# Side-chain chemistry at a minibinder interface with a SUKH-3 domain

The binder covered a surface of the SUKH-3 domain-containing protein from Roseimicrobium where helices, strands and loops presented aromatic rings alongside acidic side chains. It was a 94-residue minibinder that met this surface mainly through its first two helices. All structures and binding effects described here were computed, and none was measured.

Target sequence: MRQRFSPELAYRLEKSGWFAGRATEEELNRVHFPMHPVGARFLTEFGGLTIGSHLFCNAYYVNESYGHHERLAVLSGLPNLLPVAVIWYWGEGSLWLDAAGHAYLSDDYELAYVGKTVEEALEVLILGKEIPPHYRRWEIPPAEIDGE

Starting binder sequence: SRDEIGFPLYKVARKLIRRKRRHPEGRESAREDAGRFGPLLARFLQDGDEQAVEDMFALLRRLAAESPDGNAAQAQRDVERVVAEVRARMRAER

In silico complex, binder last:
């Protein structure tokens, strides 16, 4: 009987246009790279939404973030790490999922594991829940590349 | 669509904010600017708030004027190109 989302998270998701059972392929169909099934489910459920005024789940921004995928794969050694949303709150960042649904947050400075599920990641990203300090992090070298 | 209109705004904002935060003295200001920009973009995308678009233009113009390393003039030209593109697309959608 446990709810999938906490009441506060569910409220913020619903305020942004999400509802239980939401499914549309429109945003997924605009993704320009091979998305894994977990990321496809994320975009089917949340695609096109702007959640909490800072999490943007649309293909234009996801496709832009994909340009960093090879660098993050080399940095982390994680296979199949693919972007599903962009974040604009503490600076520009992005939400990434692996094929098992483990969630990572990336910005200019680091890649950080944030949860084993989308639900845990949304608690961090929307409600500001603390990322446990022992979770894995990788430092990103200062990026002359991003200034081009 | 509003997503198509918002994308050039997203791209130029990202470029300007990242340029500012490469300098240690600009990092906190860049973080504050990102915190202002994101909600404005969200209001436009979610609600079609045209005042949020005008507020994004103002923020981008300030960011361009503050662009470091002698880039302010080029940044101002880039921002005005994006402003004109966004205005044209908004007219076409009406």
């Amino acid at each position: 009987m446990r709810q999938r989302f906490s009441p506060e998270l569910a409220y913020r998701l619903e305020k942004s246009g999400w509802f239980a059972g939401r499914a549309t392929e429109e945003e997924l169909n605009r993704v320009h790279f091979p998305m894994h099934p977990v990321g496809a489910r994320f975009l089917t459920e949340f695609g096109g939404l702007t959640i909490g005024s800072h999490l943007f789940c649309n293909a234009y921004y996801v496709n832009e973030s994909y340009g960093h995928h090879e660098r993050l794969a080399v940095l982390s050694g994680l296979p199949n790490l693919l972007p599903v949303a962009v974040i604009w709150y503490w600076g520009e960042g992005s939400l990434w999922l692996d094929a098992a649904g483990h969630a990572y947050l990336s910005d200019d400075y680091e890649l950080a594991y944030v949860g084993k599920t989308v639900e845990e990641a949304l608690e961090v990203l929307i409600l500001g829940k603390e990322i446990p300090p022992h979770y894995r992090r990788w430092e990103i070298p200062p990026a002359e590349i991003d200034g081009e | 669509s509003r997503d198509e209109i918002g994308f050039p705004l997203y791209k130029v904002a990202r470029k300007l904010i990242r340029r500012k935060r490469r300098h240690p003295e600009g990092r906190e200001s860049a973080r504050e600017d990102a915190g202002r920009f994101g909600p404005l973009l969200a209001r436009f995308l979610q609600d079609g708030d045209e005042q949020a678009v005008e507020d994004m233009f103002a923020l981008l113009r300030r960011l361009a004027a503050e662009s470091p390393d002698g880039n302010a003039a080029q940044a101002q030209r880039d921002v005005e190109r994006v402003v004109a593109e966004v205005r044209a697309r908004m007219r076409a959608e009406r």

Each step introduced substitutions into the current lead, initially the starting binder, and was compared with it.

## Helix 2 and the interface margins

The first step combined L41W and A42V and was predicted to bind far worse, with no reliable placement of the binder. In helix 2, L41 had rested against target F56 and Y61, and A42 against target T50, S53 and F56. The larger side chains may have crowded this patch, although neither could be blamed individually. Both were discarded.

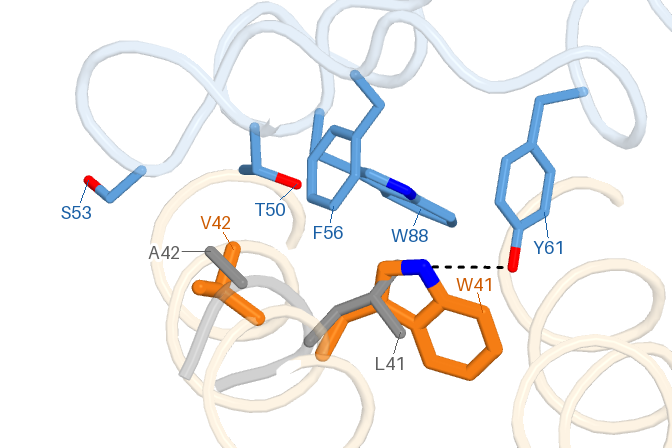
Binder L41W and A42V near target T50, S53, F56, Y61 and W88, with old side chains gray, new ones orange and target residues blue. Here and below, any dashes link polar atoms that lie close in one sampled model; a bond that most other predictions lack is treated as absent in the text.

D3E with Q46R was computed to be neutral and was not kept. At the start of helix 1, E3 escaped the close approach of D3 to the like-charged target E27 and still touched target N58, but lost target Y60. In helix 2, R46 hydrogen-bonded to the backbone of target G52, where Q46 had only grazed the surface. Gains and losses may have cancelled.

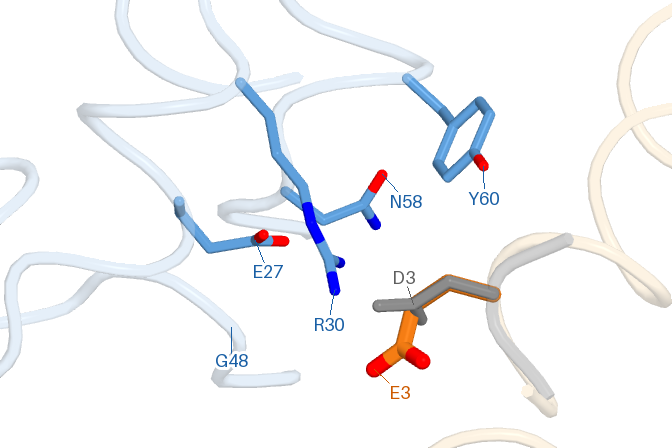
Binder D3E near target E27, N58 and Y60.

Pairing R27L with A42V was expected to reduce affinity, so the lead stood. In helix 2, L27 gave up a marginal contact with target Y109, while V42 kept target S53 and F56 but lost T50. Binder A34 also lost target G91, and D3 lost target Y60. Branched valine may fit less well than alanine, but it was never tested alone.

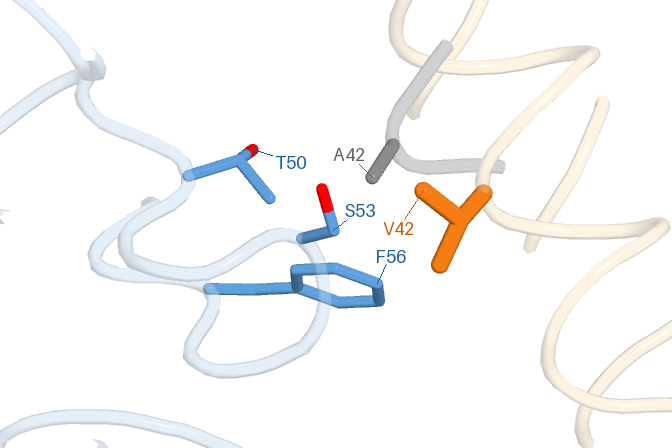
Binder A42V near target T50, S53 and F56.

E28P was expected to leave affinity unchanged and was set aside. Neither side chain at this helix 2 position engaged the target consistently. Elsewhere, binder R18 gained a hydrogen bond to target H68 and A42 lost target T50.

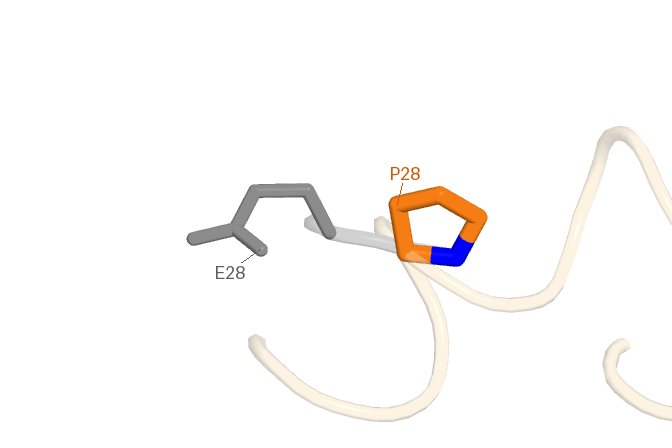
Binder E28P, with no target residue close enough to draw.

With R19I, in helix 1, the binder was predicted to bind about as well as before. Neither arginine nor isoleucine made a lasting target contact, which probably explained the tolerance. R19 was retained.

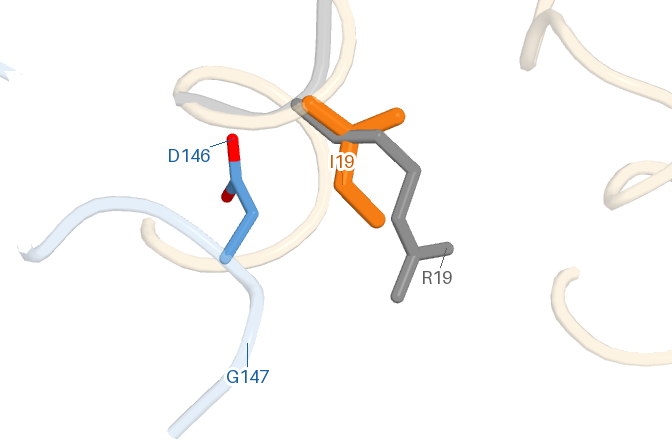
Binder R19I near target D146 and G147.

P39V and E93A together were computed to be favorable, and the variant became the current lead. The contacts did not explain this: position 39 only brushed target S53 before and after, and position 93, in helix 4, stayed clear of the target. Replacing a proline may have steadied helix 2, but the two contributions were not separated.

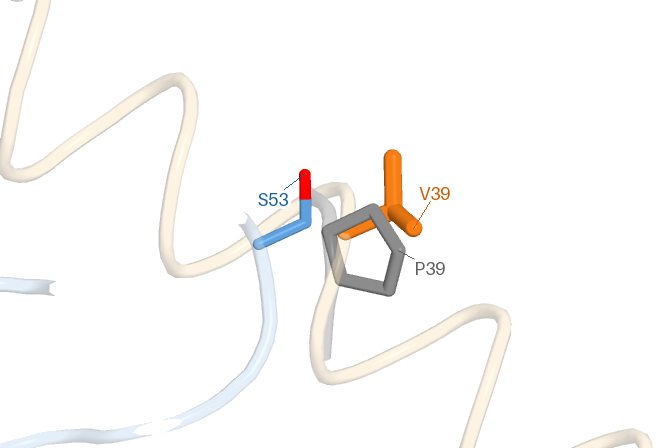
Binder P39V near target S53.

## Helix 1 and the target's aromatic and acidic residues

E4D with F7Q was expected to hurt greatly, and no dependable pose emerged. Binder E4 had packed against and hydrogen-bonded to target Y60, while F7 lay against target Y60, Y61 and E64. Shortening the acid and replacing the ring with a polar amide plausibly undermined this end of the interface. The pair was dropped.

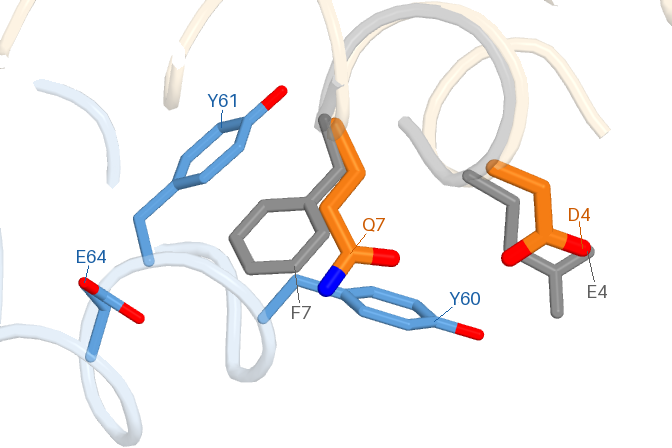
Binder E4D and F7Q, laid onto the earlier design's pose, near target Y60, Y61 and E64.

R14E with E32D was computed to make little difference and was not adopted. Binder R14 had formed a salt bridge with target E64 and a hydrogen bond with target H68. E14 lost both and approached the like-charged target E92, yet still packed against it and target W88. A new salt bridge from binder K11 to target E64 may have compensated. Position 32, in helix 2, remained out of contact.

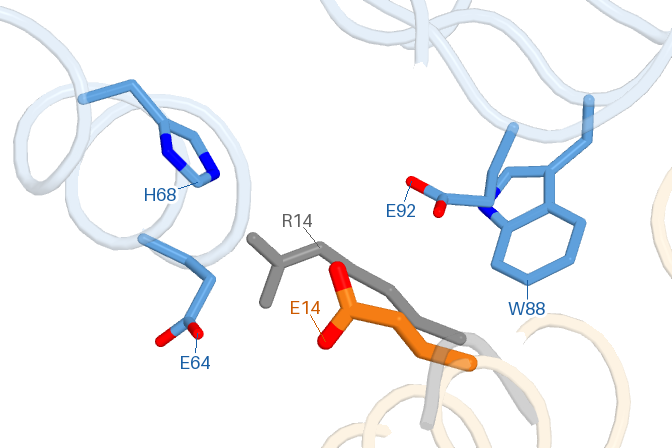
Binder R14E near target E64, H68, W88 and E92.

F7W alone was predicted to bind worse, and the lead kept F7. Tryptophan met the same target residues, Y60, Y61 and E64, and binder K15 gained contact with target E148. The contacts therefore offered no clear explanation, though the larger ring may have fitted awkwardly in this background.

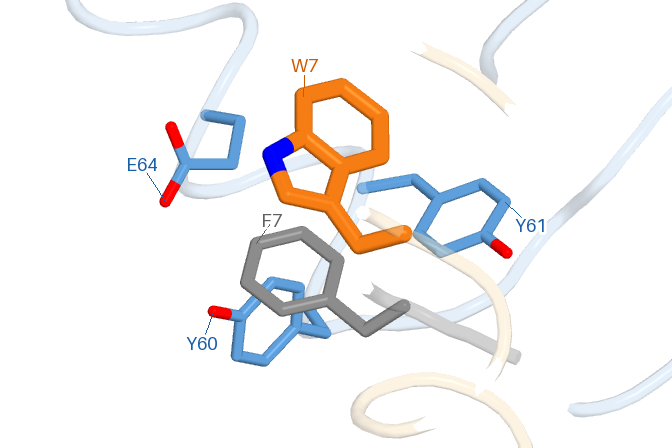
Binder F7W near target Y60, Y61 and E64.

Combining F7M and R18T was computed to be strongly unfavorable, leaving the binding pose uncertain. Flexible methionine replaced the ring beside the target's tyrosines, and short, neutral threonine could not reproduce the salt bridge from R18 to target D108. Either loss could have been responsible, and both substitutions were rejected.

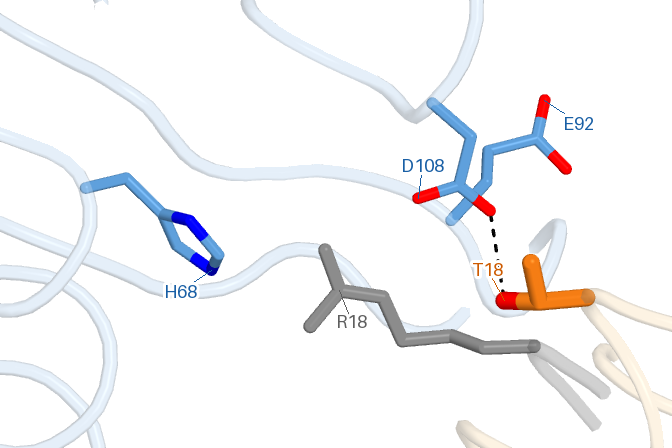
Binder R18T near target H68, E92 and D108.

R21L with Q46D was expected neither to help nor to hurt, and the lead was unchanged. L21 lost the salt bridge to target D108 and the packing on target Y109, but kept a backbone hydrogen bond to the latter. D46 hydrogen-bonded to target T50, whose backbone Q46 had engaged. Binder Y10 gained target E92, while I17 lost target W88. The salt bridge at position 21 thus appeared dispensable in this combination.

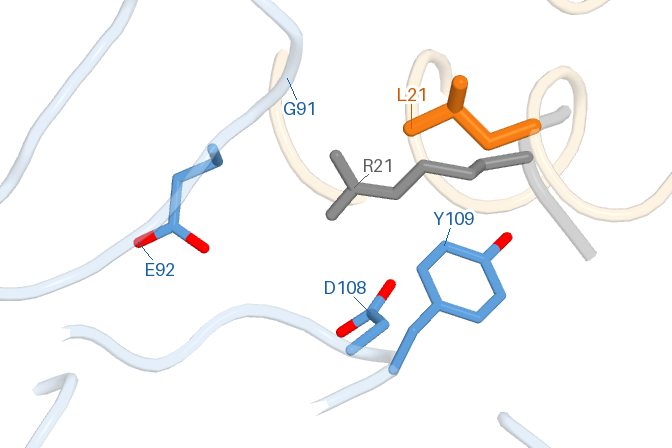
Binder R21L near target G91, E92, D108 and Y109.

E4D on its own was expected to reduce affinity and was discarded. Aspartate preserved the charge but, being one methylene shorter, lost the hydrogen bond to target Y60 and scarcely reached its ring. Length therefore seemed to matter, and E4D had probably contributed to the outcome of its earlier pairing with F7Q.

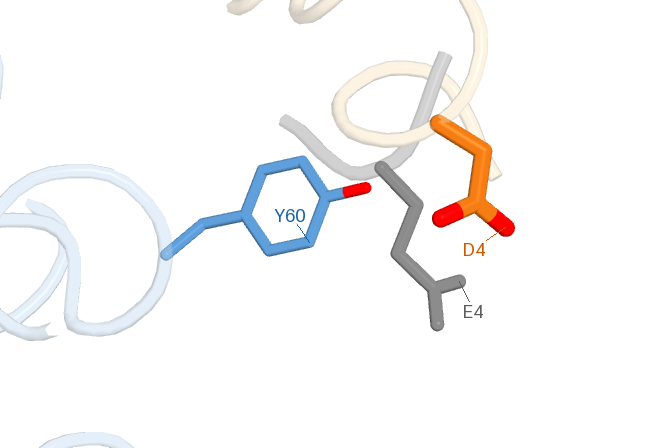
Binder E4D near target Y60.

D3P together with F7W was predicted to bind better and became the current lead. Proline removed the negative charge near target E27, packed against target N58 and Y61 instead of Y60, and preserved a backbone hydrogen bond to Y61. W7 kept the partners of F7. Binder R14 switched its salt bridge from target E64 to D108, Y10 left target Y61 and hydrogen-bonded to the backbone of target I87, and R21 reached target W90. Binder E4 lost its hydrogen bond to target Y60.

Because F7W alone had been unfavorable in the same lead, proline evidently made the difference, either by itself or by accommodating the larger ring. Its compact, uncharged ring may have suited both the helix start and the neighboring tyrosine.

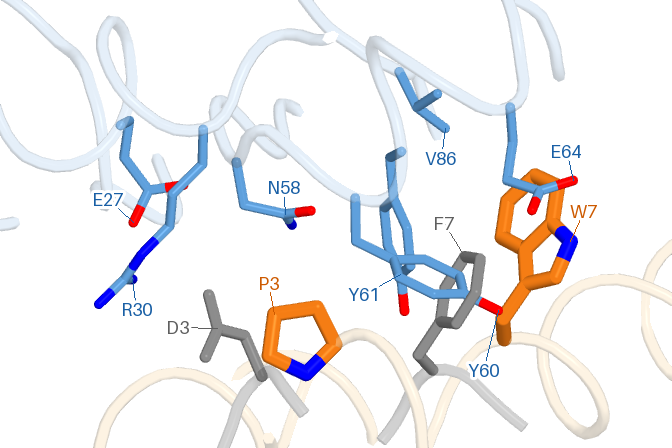
Binder D3P and F7W near target E27, N58, Y60, Y61 and E64.

## Helix 4 and the flanks of helix 1

A72P was computed to have no appreciable effect and was not carried forward. This helix 4 position made no persistent target contact with either residue, consistent with its tolerance of proline.

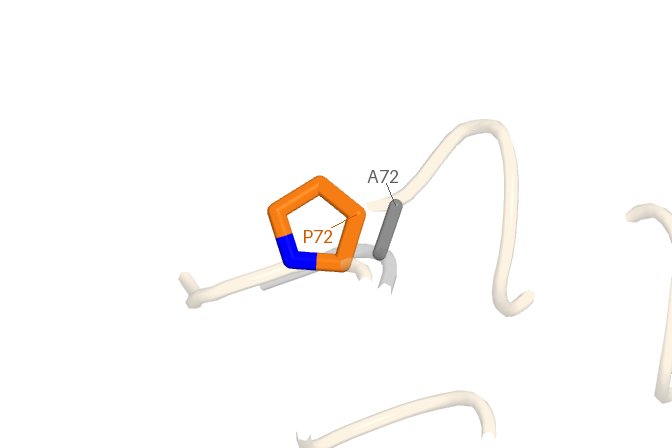
Binder A72P, with no target residue close enough to draw.

G6K with R89L was predicted to bind much worse, and the complex could not be modelled with confidence. G6, in helix 1, had just touched target Y61, as R89, in helix 4, had target Y60. A long lysine may have found no room where glycine allowed close approach, though R89L could also have contributed. Neither was kept.

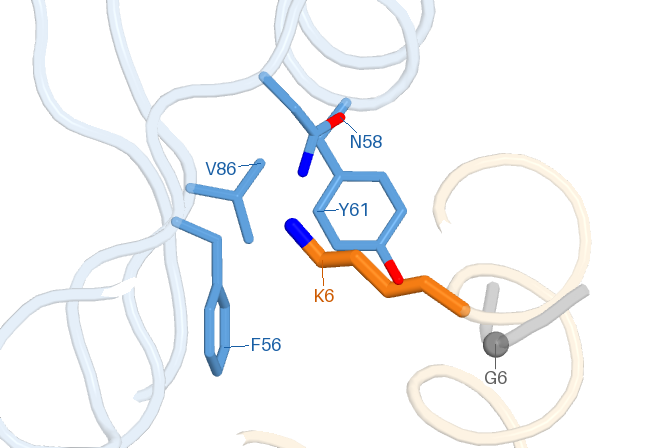
Binder G6K, laid onto the earlier design's pose, near target F56, N58, Y61 and V86.

V12K was expected to enhance affinity and joined the lead. Valine had made no regular target contact from helix 1, whereas lysine lightly touched target E148, suggesting electrostatic attraction, although no salt bridge appeared. Binder P3 gained target Y60, and Y10 regained target Y61 and exchanged its hydrogen bond to target I87 for one to E92. The contacts from binder R14 to target D108 and R21 to target W90 lapsed, so the benefit may have reflected a broader adjustment.

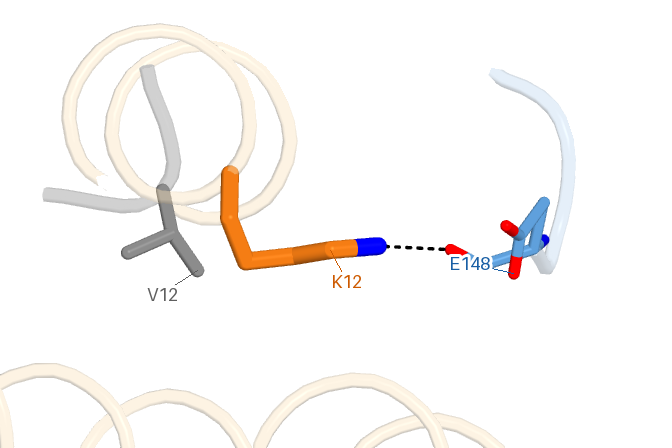
Binder V12K near target E148.

## The assembled interface

The best design overall carried D3P, F7W, V12K, P39V and E93A. It was predicted to bind far better than the starting binder, with a confidently modelled interface.

Final binder sequence: SRPEIGWPLYKKARKLIRRKRRHPEGRESAREDAGRFGVLLARFLQDGDEQAVEDMFALLRRLAAESPDGNAAQAQRDVERVVAEVRARMRAAR

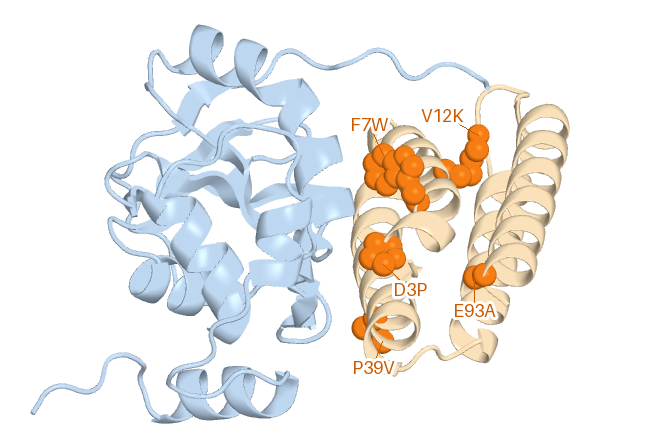
The final complex, with the target pale blue, the binder pale orange and side chains that differ from the start as orange spheres.

Around target Y60 and Y61, the predictions favored proline at binder position 3, the reach of glutamate at 4 and an aromatic ring at 7, with tryptophan favored only alongside P3. Binder Y10, R14, A34 and F37 covered target W88, while L41, A42 and L45 covered target F56. Of these, only positions 14, 41 and 42 were varied.

The predictions also favored lysine at binder position 12, near target E148, and the V39 and A93 pair. Binder R18 bridged target E92 and D108 and appeared worth retaining, whereas the charges at 14 and 21 were replaceable in the combinations tested. The predictions argued against shortening E4 and, on evidence from paired substitutions only, against removing the ring at 7 or adding bulk at 6, 41 or 42.